Side-chain replacements in a minibinder against a CBS domain-containing protein

The site on this CBS domain-containing protein from Bacillota poses a problem of mixed chemistry. Its largely helical surface sets aliphatic, aromatic and sulfur-containing side chains among acidic and basic ones, so a binder must cover nonpolar groups while accommodating the charges beside them. All structures and binding effects described here are computed, and none is measured.

Target sequence: MNVAFFLTPKSEVITLEKKFTVGQALEVMKQHKYTSLPVLDEKGRYVDTLSEGDILWHLKDHCNYSIEIIEQQSLRKIKRHYNINAISIGSSIDSIIDMASTQAYVPVVDDQNIFIGIIKRSDIIHYCMTRINNKEATMIS

Starting binder, 92 residues: SRLEAELDSLSPEERREVIDILFRLVPSPEDLFEALRQLVRGRARGRGPEFRAAAAEAARSEEPYEAYLAFFERFGLDDLAAAFEREYARRQ

The two are predicted to dock like this:
């Protein structure tokens, strides 16, 4: 198995910028119907992943502020409740499988931590199901 | 594609490894049983209606682990059964 086979490249992935406001992040999530997205810095390096749940808990913890004030805050102010780790493009397939067993998607970076895309657990699962079912049909017939 | 060519000739050992990877990756017990259900269904070619009926009954069971163990005792599928039982035990 080759890591690049499962890669959804950066050009096909919706991302957030570290300097976005909460309002901008919510708009991107709403428009594209995503519940979590990669956050990149100004040089395109992977920072972390922001989820709707992270924003929800931030709103709850700061309910003494108006929504308008919270929406103007930087994403840097939002506590992350889940750790979504990136992996190097040069990593072994076994390392990717291990990480995909605990993360729904795996951000992929180069040796300078530049974001190059993601690997989705669902794509690996779909590939496995397709190979197993096709092989079984061939053997039986 | 290049990857398809590499995987078209899976040996029995390689196939068992791919099944193990699949079962490890599915996130919930419900997904594990759904993956199992699909793989059992894929084994139905060349088998009679009794196999398909028993597979459907196991899939609907309120006690799916015990139902699939009984199904495997009756119909074999040793490679699939071993991989499933190994992963189910690991999650306990």
């Amino acid at each position: 198995m080759n890591v690049a086979f499962f890669l959804t490249p950066k050009s096909e992935v919706i991302t957030l910028e570290k300097k976005f406001t909460v309002g901008q992040a919510l708009e991107v999530m709403k428009q594209h119907k995503y519940t979590s997205l990669p956050v990149l810095d100004e040089k395109g390096r992977y920072v972390d992943t922001l989820s709707e749940g992270d924003i929800l808990w931030h709103l709850k913890d700061h309910c003494n502020y108006s929504i308008e004030i919270i929406e103007q805050q930087s994403l840097r102010k939002i506590k992350r409740h889940y750790n979504i780790n990136a992996i190097s493009i040069g990593s072994s397939i076994d390392s990717i499988i291990d990480m995909a067993s605990t993360q729904a998607y795996v951000p992929v970076v180069d040796d300078q931590n530049i974001f190059i895309g993601i690997i989705k657990r669902s794509d690996i699962i779909h590939y496995c199901m397709t190979r197993i079912n096709n092989k079984e049909a061939t053997m039986i017939s | 594609s290049r990857l398809e060519a590499e995987l078209d000739s899976l040996s029995p050992e390689e196939r068992r490894e791919v099944i193990d990877i699949l079962f490890r990756l599915v996130p919930s017990p419900e997904d594990l049983f759904e993956a199992l259900r699909q793989l059992v269904r894929g084994r139905a070619r060349g088998r009679g209606p009794e196999f398909r009926a028993a597979a459907a009954e196991a899939a609907r069971s309120e006690e799916p682990y015990e139902a699939y163990l009984a199904f495997f005792e009756r119909f074999g599928l040793d490679d699939l059964a071993a991989a499933f039982e190994r992963e189910y035990a690991r999650r306990q």

In the starting model, the binder's first helix lies along the target's Ile97, Ile125, Cys128 and Ile132. Its second helix meets target Met129, and its N-terminal loop reaches target Tyr127 and Arg131. Each trial modifies the incumbent, the best design so far, and is compared with it. Replacements always refer to binder positions.

Trial 1 combines I21W and V26L, which likely make the binder much tighter than the starting design. In the first helix, binder Ile21 touches only target Ile97, whereas tryptophan also reaches Met1, Ile93 and Cys128. In the following loop, binder Val26 grazes target Ile125, and the longer leucine rests against it. Both replacements plausibly bury more nonpolar surface, but they arrive together and the binder shifts on the target, so neither can be credited alone. Both are carried forward.

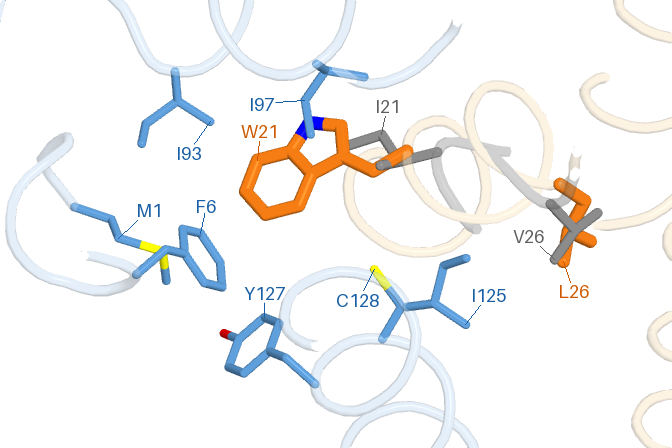
I21W and V26L with target Met1, Ile93, Ile97, Ile125 and Cys128; in close-ups, old side chains are gray, new ones orange and target residues blue. Throughout, dashed lines are the polar contacts of just the one model drawn; the text counts only contacts that most of the models share.

Trial 2 introduces R45F, and predicted binding falls sharply. Binder Arg45, in a loop, lies against Ile140 near the target's C-terminus, while phenylalanine finds no lasting partner. The binder also moves, and its Leu25 loses target Ser101. An exposed aromatic ring may suit this loop poorly, with effects that spread to the main interface. Arg45 is retained.

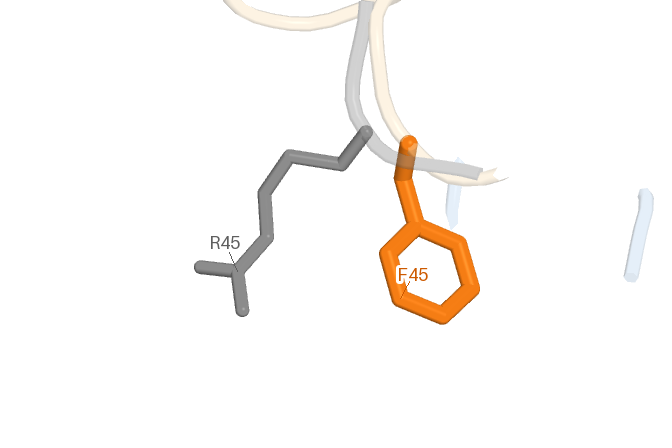
R45F, with the old binder laid onto the new pose and no target residue near enough to draw.

Trial 3 sets I19F against the incumbent, and the predicted advantage goes to the incumbent by a wide margin. Isoleucine and phenylalanine at this first-helix position both touch target Ile132, so the contacts do not explain the loss. The rigid ring may fit this spot less well than a compact, branched side chain.

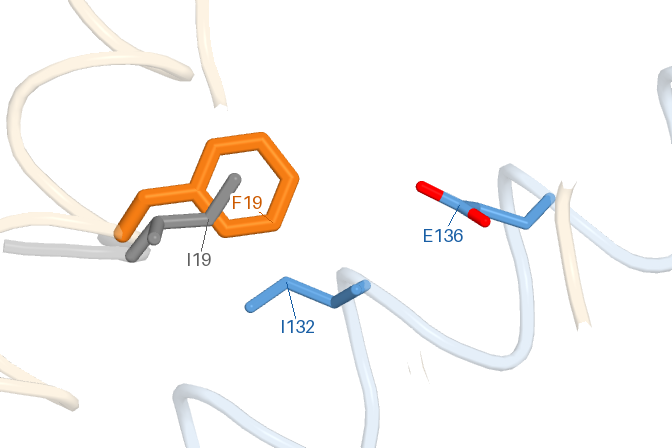
I19F with target Ile132 and Glu136.

In trial 4, R24M likely leaves the binder neither tighter nor looser. Binder Arg24, in the first helix, forms salt bridges with target Asp94 and Asp98 and leans on Ile97. Methionine keeps only the nonpolar contact, and binder Glu17 now sits near the like-charged target Asp94. The salt bridges appear to contribute little overall, perhaps because exposed charges are already well solvated. The incumbent keeps Arg24.

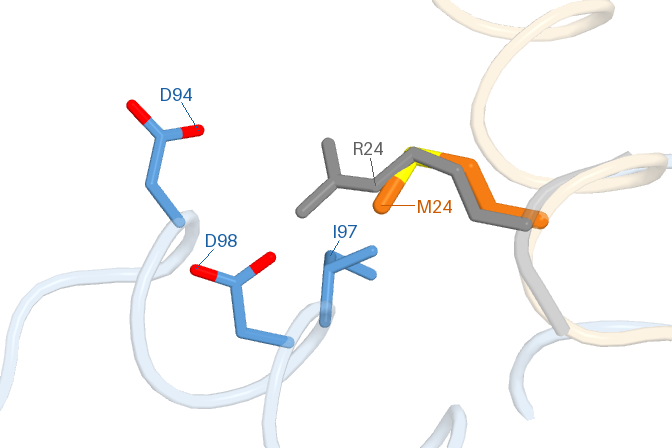
R24M with target Asp94, Ile97 and Asp98.

Trial 5 tests L25K, for which predicted binding drops steeply. Binder Leu25, at the end of the first helix, nestles among target Ile97, Ala100, Ser101, Arg121, Ile124 and Ile125. With lysine, the complex cannot be modelled reliably. The pocket seems closely matched to leucine, and lysine would both change the shape and bring a positive charge into mostly nonpolar surroundings near target Arg121.

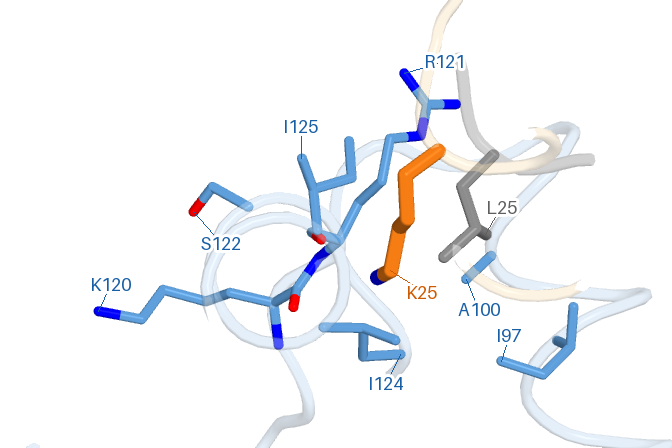
L25K laid onto the earlier design's pose, with target Ile97, Ala100, Arg121, Ile124 and Ile125.

Trial 6 compares L7K with the incumbent, and the predicted advantage goes to the variant. Binder Leu7, in the N-terminal loop, touches target Tyr127 and Arg131 in the starting design but has no persistent partner in the incumbent. Lysine has none either, leaving the gain unexplained by contacts. A charged side chain may simply suit a position that no longer engages the target. Lys7 is carried forward.

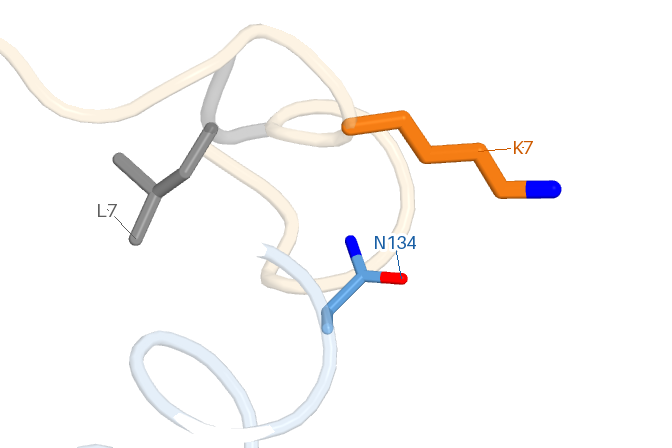
L7K with target Asn134, the old binder laid onto the new pose.

In trial 7, L22I likely makes the binder much looser than the incumbent. Binder Leu22, in the first helix, spans target Ile125, Cys128 and Met129. Isoleucine keeps the latter two but loses Ile125. Because these side chains are isomers, the result points to shape: branching nearer the backbone seems to shorten the reach across this nonpolar patch.

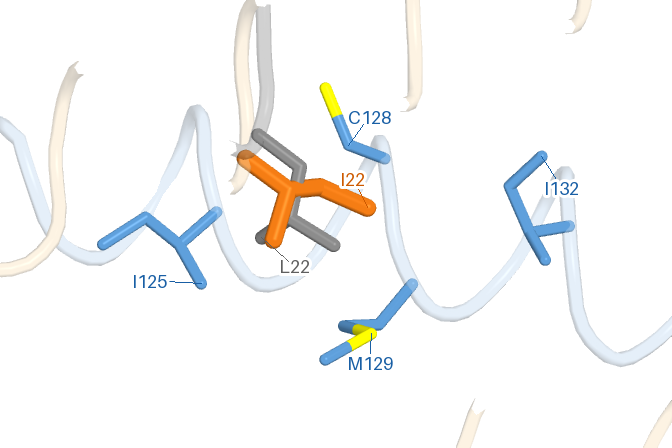
L22I with target Ile125, Cys128, Met129 and Ile132.

Trial 8 introduces I19V, and predicted binding stays about level. Valine preserves the contact with target Ile132 and, like isoleucine, branches at the beta carbon. Isoleucine's extra carbon therefore appears dispensable, although without a gain the incumbent keeps Ile19.

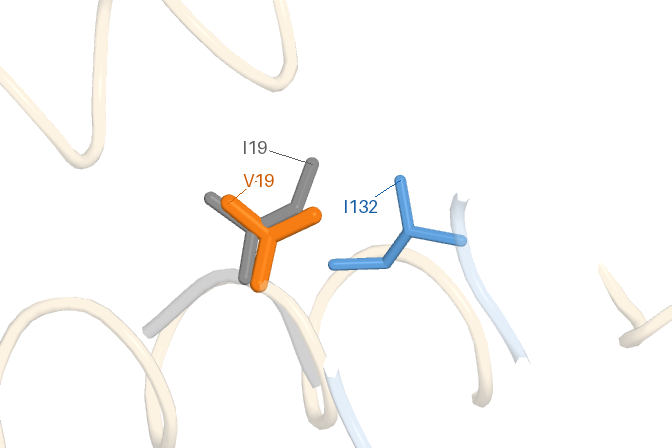
I19V with target Ile132.

Trial 9 sets L25Y against the incumbent, which holds a large predicted advantage. Leucine's contacts in the pocket around target Ala100, Ile124 and Ile125 give way to a complex with no dependable arrangement. Tyrosine is uncharged, so charge alone cannot account for this position's sensitivity. Its bulky ring and polar hydroxyl probably fit the pocket poorly.

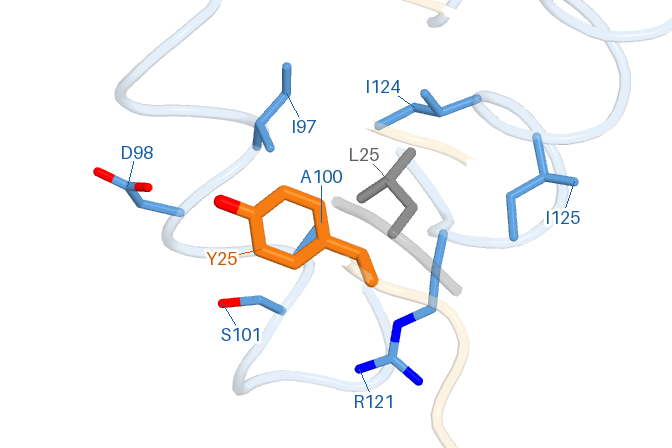
L25Y with target Ile97, Ala100, Ser101, Arg121, Ile124 and Ile125.

In trial 10, A83E likely loosens binding greatly. Binder Ala83 lies in the fifth helix and has no regular contact with the target, yet the glutamate variant cannot be placed with confidence. The interface offers no explanation. One possibility is that a larger, charged side chain disturbs the binder's own fold.

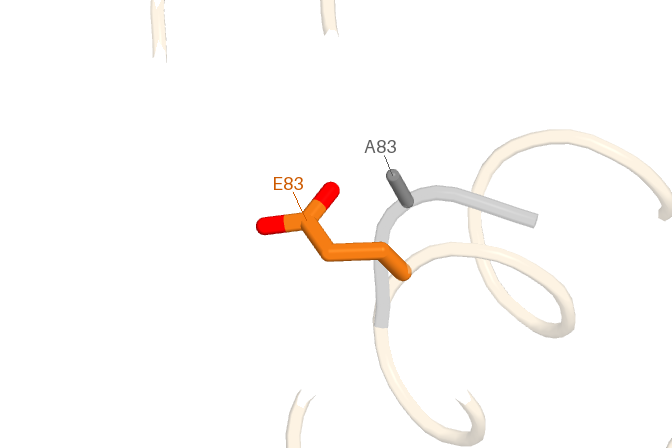
A83E laid onto the earlier design's pose, with no target residue near enough to draw.

Trial 11 pairs L25V with R45N, and predicted binding goes far down. In the incumbent, binder Leu25 fills its pocket and Arg45 only brushes target Ala137, while the variant's position on the target is uncertain. Valine may be too short for the pocket, and asparagine may alter the loop. Both positions have proved sensitive on their own, so the loss cannot be assigned to either.

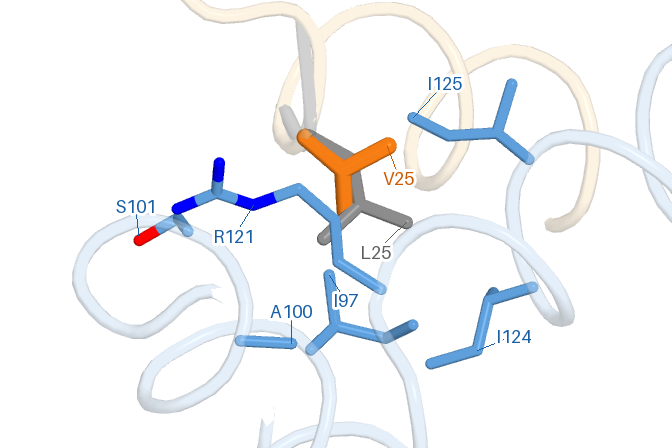
L25V laid onto the earlier design's pose, with target Ile97, Ala100, Ser101, Ile124 and Ile125.

Trial 12 compares V18R with the incumbent, and the variant has the predicted advantage. Binder Val18, in the first helix, touches target Cys128 and Ile132. Arginine gives up Cys128, keeps Ile132, and both lies against and hydrogen-bonds to target Tyr127. Binder Trp21 also gains target Phe6. Arginine seems suited to this border of the nonpolar patch because its stem covers hydrophobic surface while its tip reaches a polar partner. Arg18 is carried forward.

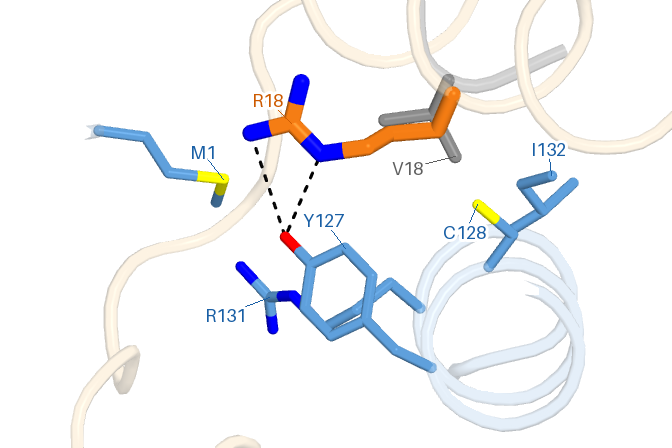
V18R with target Tyr127, Cys128, Arg131 and Ile132.

In trial 13, Q38M likely makes the binder looser than the incumbent. Glutamine and methionine at this second-helix position both rest against target Met129, so the contacts give no clear cause. The position may be partly exposed, in which case an amide would suit it better than added hydrophobicity.

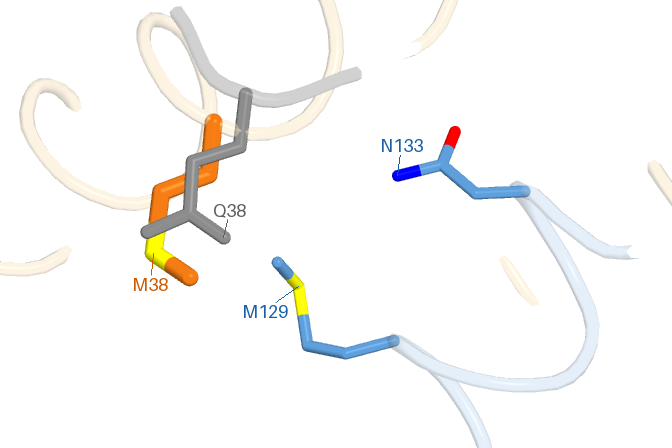
Q38M with target Met129 and Asn133.

Trial 14 tests L10E, and predicted binding goes down. Binder Leu10, in the N-terminal loop, lies against target Arg131. Glutamate keeps that contact and adds a salt bridge, but binder Arg18 loses its hydrogen bond to target Tyr127. The new ion pair apparently fails to repay the loss of that bond and of leucine's nonpolar surface.

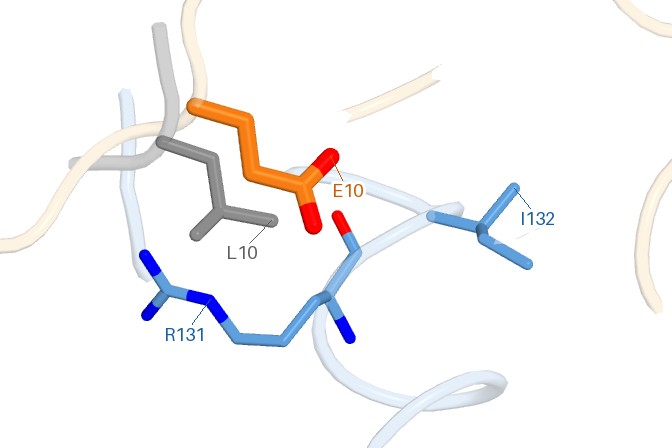
L10E with target Arg131 and Ile132.

Trial 15 sets L22Y against the incumbent, and the prediction strongly favors the incumbent. Binder Leu22 now touches target Ile132 as well as Ile125, Cys128 and Met129, whereas tyrosine yields no trustworthy model of the complex. The ring is probably too large for this space. Together with the isoleucine result, this suggests a need for leucine's particular shape.

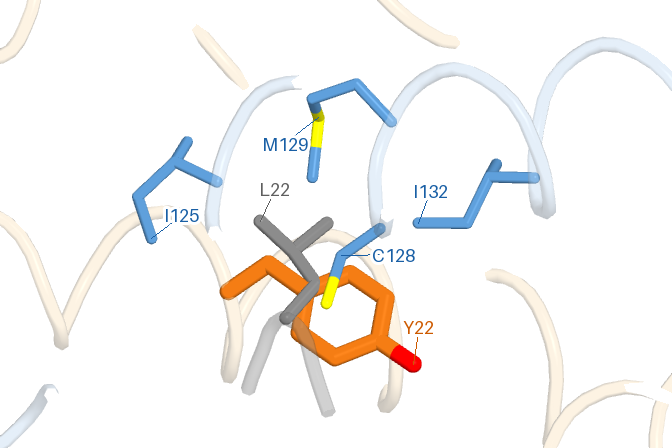
L22Y with target Ile125, Cys128, Met129 and Ile132.

In trial 16, L26F likely makes the binder far looser. Phenylalanine keeps this loop position's contact with target Ile125, but the neighboring binder Leu25 trades its packing against target Arg121 for a backbone hydrogen bond to it. Binder Arg15 also gains a contact with target Ile132. These additions evidently do not compensate, perhaps because the ring unsettles Leu25 in its pocket.

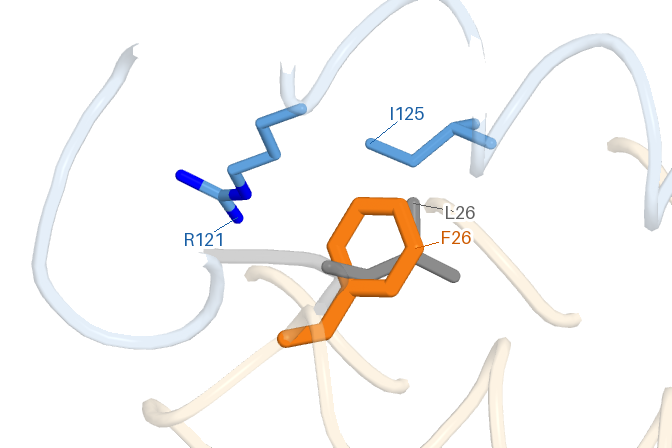
L26F with target Arg121 and Ile125.

Trial 17 introduces I19M, and predicted binding declines. Methionine touches target Ile132 just as isoleucine does, so the contacts again fail to distinguish them. With valine tolerated and phenylalanine strongly disfavored, the position appears to prefer a compact, beta-branched side chain to a longer or bulkier one.

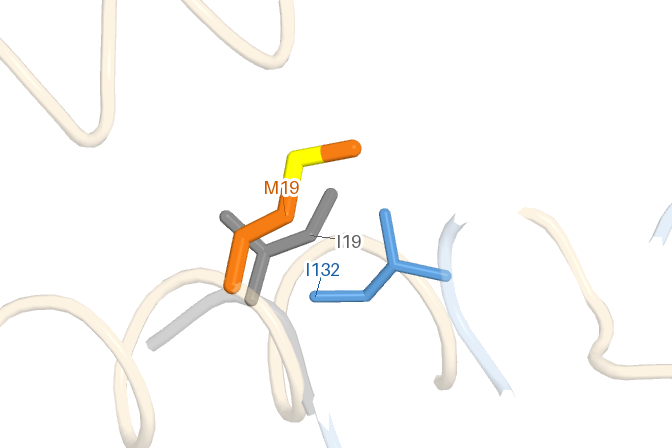
I19M with target Ile132.

The best design overall is the incumbent from trial 12, which carries L7K, V18R, I21W and V26L. It is predicted to bind much more tightly than the starting design, and its interface is modelled with confidence.

Final binder: SRLEAEKDSLSPEERRERIDWLFRLLPSPEDLFEALRQLVRGRARGRGPEFRAAAAEAARSEEPYEAYLAFFERFGLDDLAAAFEREYARRQ

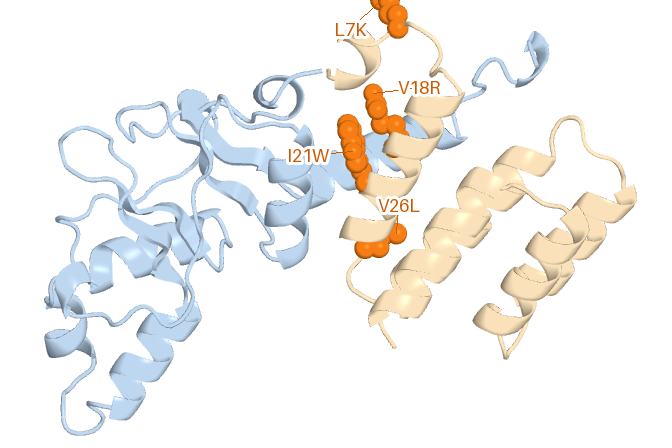
The final complex, with the target pale blue, the binder pale orange and side chains that differ from the start as orange spheres.

For this target, the predictions favor a closely fitted nonpolar core along the binder's first helix. Binder position 25 wants leucine in the pocket lined by target Ile97, Ala100, Ile124 and Ile125, and position 22 wants leucine across target Ile125, Cys128, Met129 and Ile132. Binder Trp21 and Leu26, favored as a pair, extend this core, while isoleucine or valine at position 19 covers target Ile132. At the margins, the predictions favor binder Arg18 against target Tyr127, Leu10 against Arg131 and Gln38 against Met129, with lysine at position 7, which has no steady target partner.

The predictions argue against the aromatic rings tried at binder positions 19, 22, 25, 26 and 45, a charge at 25, beta-branching at 22, methionine at 19 or 38, and glutamate at 10 or 83. Salt bridges are a poor guide here: removing those of binder Arg24 changes little, and adding one at position 10 accompanies weaker predicted binding. The models favor side-chain shape in the core, with polar groups kept to its edge.